Side-chain requirements of a nanobody against an antibiotic biosynthesis monooxygenase

The target is an antibiotic biosynthesis monooxygenase from Alphaproteobacteria: MLILAGTVRLPPENLPAARLVIARMVAASRAEPGCIAYSFAEDLEEPGLLRIFEVFRDREAQQAHAASQHMKDWRATWEDLGIGDKQITHYEVLATAES

The starting binder is a 123-residue nanobody: QLQLVESGGGLVQPGGSLRLSCEASGFDFEFAALGWYRQAPGKQRELVAFIFLEYIIRYADSVKGRFTISRDNAKNTVYLQMNSLRPEDTAIYYCAKREPGSDGSPSDDNNYWGKGTPVTVSS

The site is helical. Target A17, L20, V21 and L81 offer a hydrophobic surface to the binder's CDR2, target R24 meets CDR1, and the acidic target residues E79 and D80 meet CDR3. All structures and binding effects described here are computed, not measured. Numbering is sequential along each chain rather than by an antibody scheme, and residues belong to the binder unless marked as the target's.

(1) The variant combines F52L, S102E and N110Y. F52 in CDR2 rests against target V21, T77, D80 and L81, while the two CDR3 residues make no lasting contact. Predicted affinity holds about steady, and the starting design stays. The smaller leucine keeps only target T77 and L81, and R58 gains a salt bridge to target D80, as does K97 to target D73, perhaps in compensation.

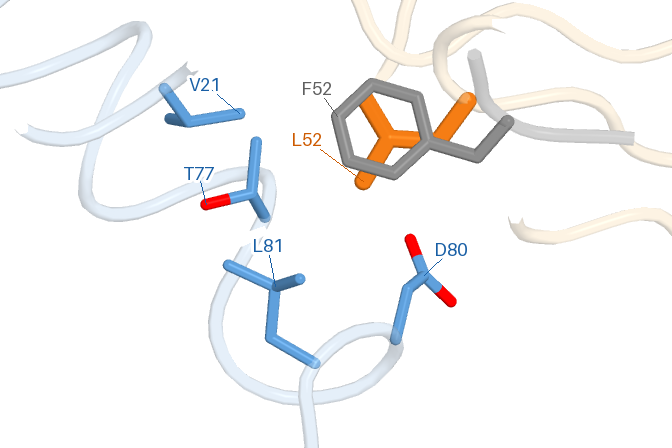
F52L beside target V21, T77, D80 and L81, with the old side chain gray, the new orange and the target blue. Here and below, any dashes link polar atoms that lie close in one sampled model; the text goes by what most predictions agree on, which may be fewer bonds.

(2) F52L returns with F50K and P100T; F50 lies against target D80, and P100 against target A76. Together they push predicted binding upward, giving the best design so far. In a shifted pose, K50 forms salt bridges with target E79 and D80, L52 reaches all four partners of F52, and the T100 backbone hydrogen-bonds to target K72 and R75. Charge complementarity plausibly contributes, although no mutation is isolated.

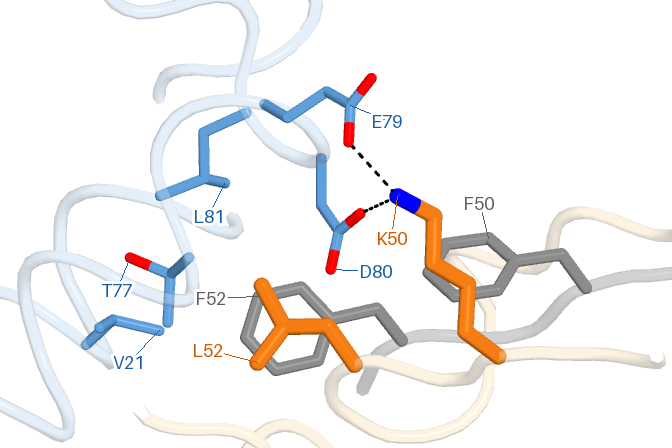
F52L and F50K with target V21, T77, E79, D80 and L81.

(3) L52F accompanies G101S and S102P, where the G101 backbone bonds to target R75 and S102 grazes target A66 and R75. Should the binder carry all three, its affinity is expected to fall sharply. No reliable complex emerges, leaving both crowding at 52 and a stiffened CDR3 as possible causes.

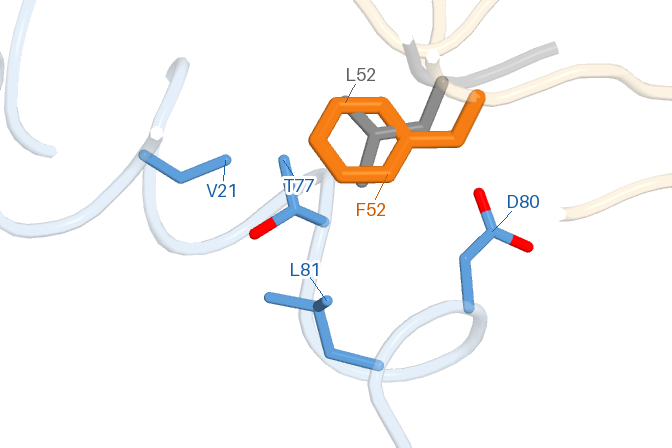
L52F among target V21, T77, D80 and L81.

(4) D28I, E99R and S102R come together. D28 pairs with target R24, while E99 bonds to target Q69, touches target K72 and lies near the like-charged target D73. Against the best design so far, predicted affinity comes out behind. I28 touches target R24 without a salt bridge, neither arginine finds a partner, and two CDR3 backbone hydrogen bonds disappear, so lost polar contacts are a likely cause.

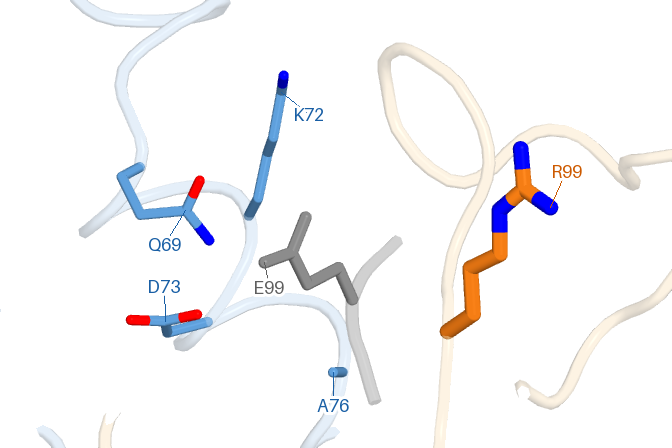
E99R near target Q69, K72, D73 and A76.

(5) F31D, L52H and G101E put polar groups at three contact positions, including F31 in CDR1, which covers target L20, V21 and R24. The prediction is a large loss of affinity. The binder cannot be placed with confidence, possibly because aspartate and histidine suit the hydrophobic surface poorly.

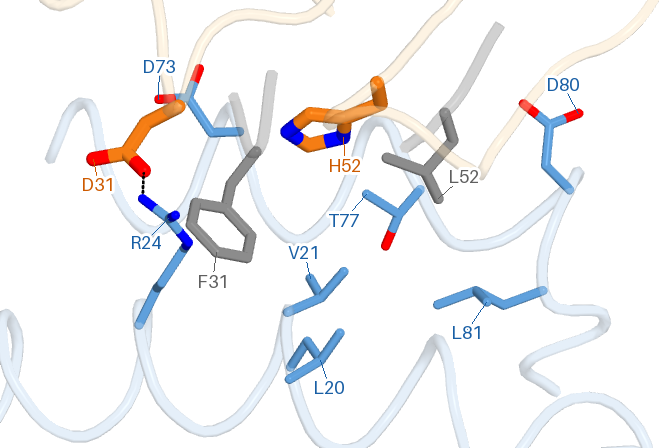
L52H and F31D with target L20, V21, R24, T77 and L81.

(6) K50L alone replaces the lysine paired with target E79 and D80. It hurts modelled binding. Leucine still touches target D80 but cannot form salt bridges, which suggests that the positive charge matters in this design.

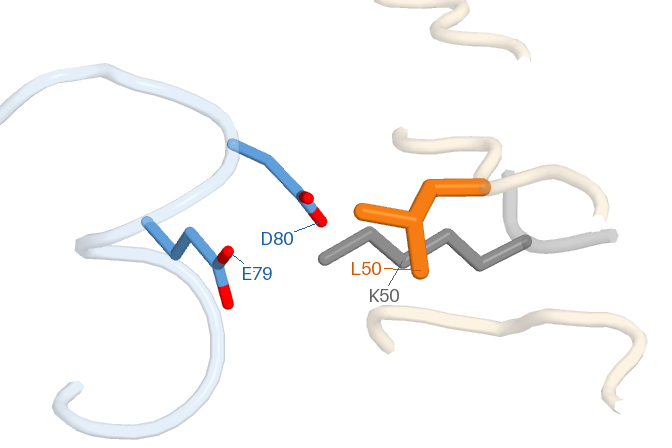
K50L beside target E79 and D80.

(7) I56L alters a CDR2 residue lying against target D80. Predicted affinity is about unchanged, and variant 2 remains the best design so far. Leucine contacts target A17 and L81 instead, apparently an even exchange.

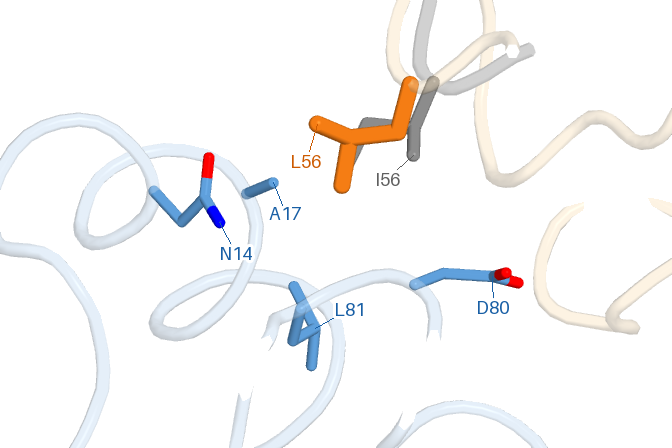
I56L with target N14, A17, D80 and L81.

(8) L52F and T100P restore two starting residues, and D103G changes one without a stable contact; T100 has backbone bonds to target K72 and R75. The set pushes predicted binding far downward. No dependable pose results. Proline lacks an amide hydrogen and restricts the backbone, which might disrupt those bonds, but its effect cannot be separated from the others.

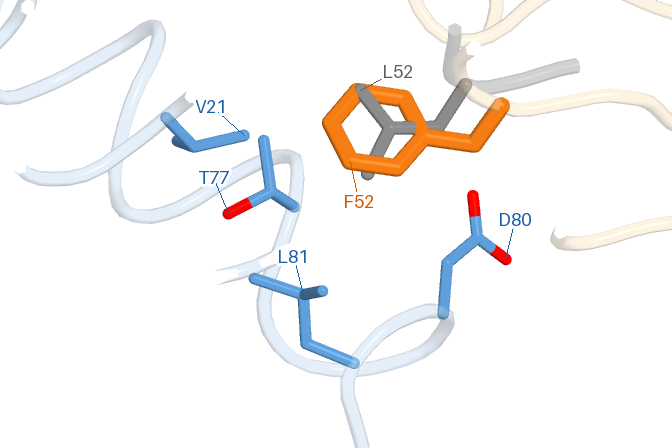
L52F facing target V21, T77, D80 and L81.

(9) K50F, L52F and T100S change the lysine at the target's acidic pair, the leucine on its hydrophobic surface and the threonine beside target R75. With these, affinity is expected to fall steeply. No convincing complex is found, although the sequence differs from the start only at position 100, so there are no contacts to explain the size of the drop.

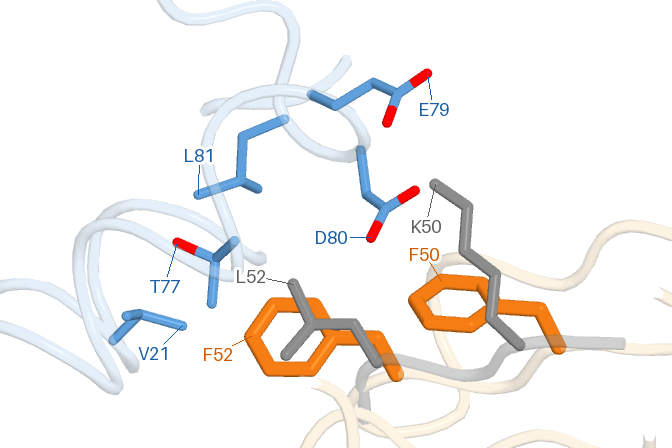
L52F and K50F with target V21, T77, E79, D80 and L81.

(10) L52R alone replaces the leucine set among target V21, T77, D80 and L81. Its predicted affinity comes out far behind. The binder has no reliable placement, suggesting that a long, charged side chain does not fit this largely nonpolar spot, even with target D80 nearby.

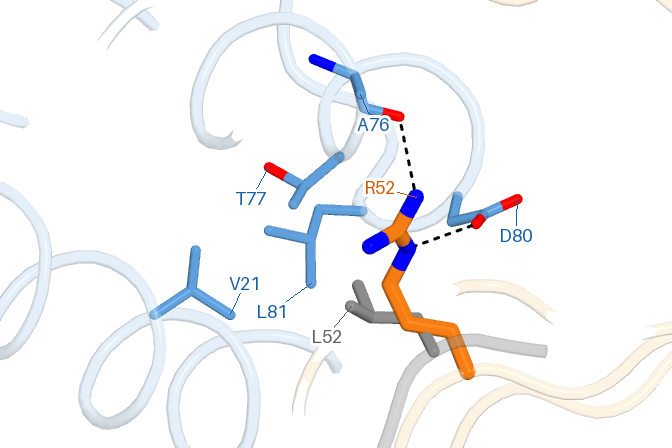
L52R among target V21, A76, T77, D80 and L81.

(11) K97N changes the CDR3 lysine that pairs with target D73. The result is a predicted loss of affinity. Asparagine keeps a hydrogen bond to target D73, but R98 also loses its salt bridge to target D80, so weaker electrostatic pairing is the likely cost.

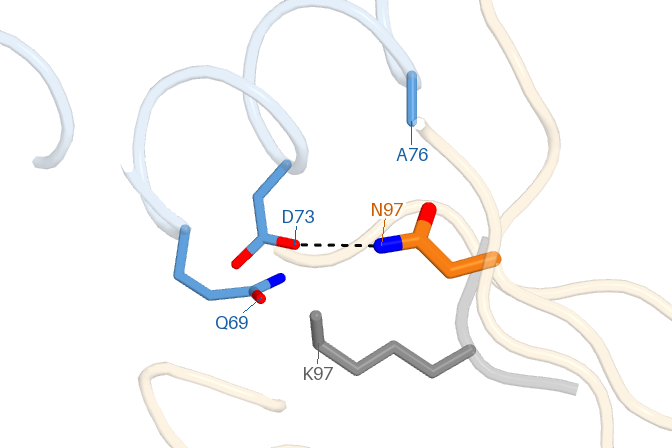
K97N near target Q69, D73 and A76.

(12) A33P replaces a CDR1 alanine touching target A76. It helps modelled binding and is carried forward. Proline contacts both target A76 and T77, and L53 regains target L20. Added packing, and perhaps a more rigid loop, seem to outweigh the hydrogen bonds lost at E99 and T100.

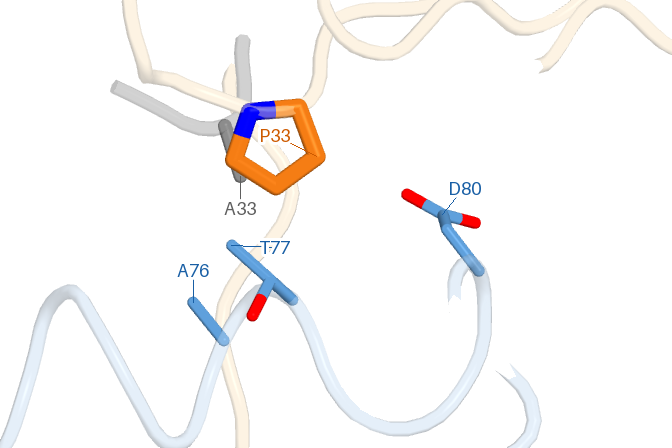
A33P beside target A76, T77 and D80.

(13) I56L is combined with E99N and N110Y. I56 now touches target N14, A17, D80 and L81, E99 only brushes target A76, and N110 has no regular partner. Predicted affinity improves, and all three are kept. L56 rests on target A17 and L81, N99 skims target K72 and A76, Y110 stays unengaged, and K50 loses its bridge to target D80. These contacts do not explain the gain.

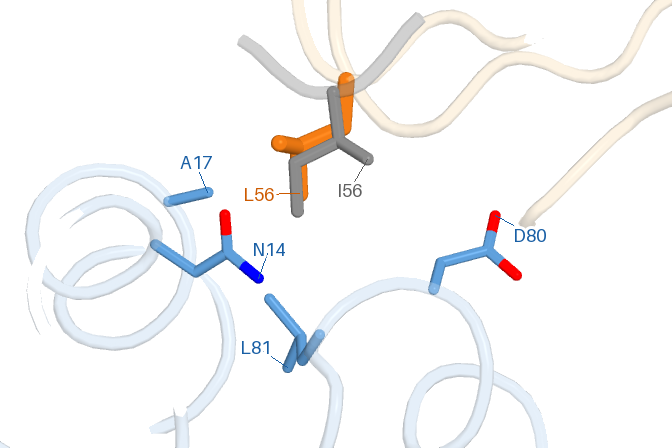
I56L among target N14, A17, D80 and L81.

(14) D28Y, F31E and S102E alter the aspartate paired with target R24, the ring over target L20, V21 and R24, and a serine whose backbone bonds to target R75. Predicted binding barely moves, so variant 13 stands. Y28 leans on target R24, E31 takes over the salt bridge, and E102 keeps the backbone bond. Relocating the acid may offset the lost packing on target L20.

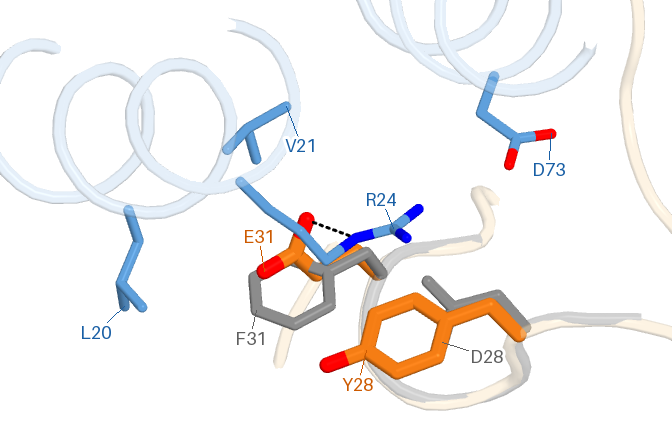
F31E and D28Y with target L20, V21, R24 and D73.

(15) L56G removes the side chain lying on target A17 and L81. Should the binder carry it, affinity is predicted to fall greatly. Glycine makes no stable contact, and neighbouring Y55 loses its hydrogen bond to target A17. Salt bridges return at K50 and K97, but apparently cannot replace the hydrophobic contact.

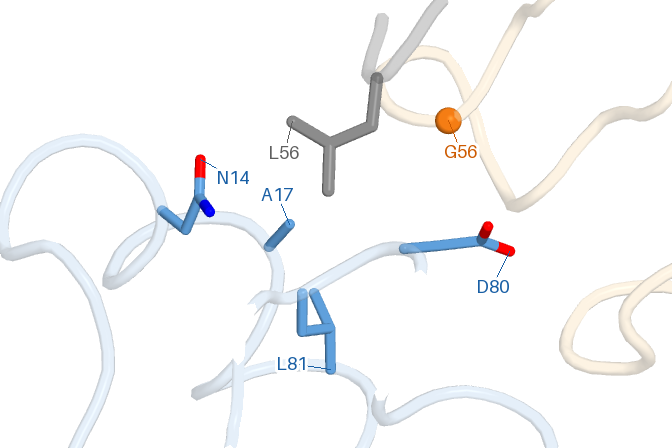
L56G with target N14, A17, D80 and L81.

(16) P33S, N99E and T100R change three residues around target A76, with P33 also touching target T77. Predicted affinity comes out behind that of variant 13. S33 bonds to target D80, E99 to target Q69, and the R100 backbone to target K72 and R75. Lost proline packing, repulsion between E99 and target D73, or the broken bridge from R98 to target D80 may outweigh these bonds.

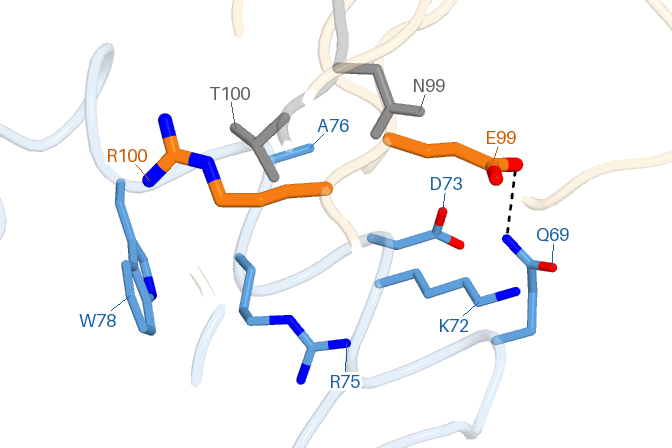
T100R and N99E with target Q69, K72, D73, R75 and A76.

The best design overall is variant 13, carrying A33P, F50K, F52L, I56L, E99N, P100T and N110Y: QLQLVESGGGLVQPGGSLRLSCEASGFDFEFAPLGWYRQAPGKQRELVAKILLEYLIRYADSVKGRFTISRDNAKNTVYLQMNSLRPEDTAIYYCAKRNTGSDGSPSDDYNYWGKGTPVTVSS

Its predicted binding is far better than that of the start, with moderate confidence in the modelled interface.

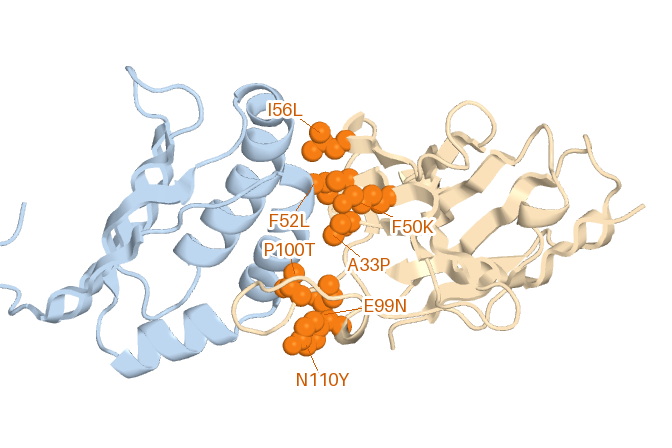
The final complex, with the target pale blue, the binder pale orange and the mutated side chains as orange spheres.

The predictions favor a binder that covers the target's helices with moderately sized nonpolar side chains: proline at 33 on target A76 and T77, leucine at 52 on target T77 and L81, and leucine or isoleucine at 56 near target A17 and L81. Target R24 appears to accept an acid at either 28 or 31, with an aromatic residue at the other. Positive charge suits the target's acidic residues. R98 pairs with target E79 and D80 in the final model, and lysines at 50 and 97 are favored in variant 2, although their salt bridges do not persist. The predictions argue most clearly against arginine at 52 and glycine at 56. Restoring phenylalanine at 52 also accompanies large predicted losses, but always alongside other mutations.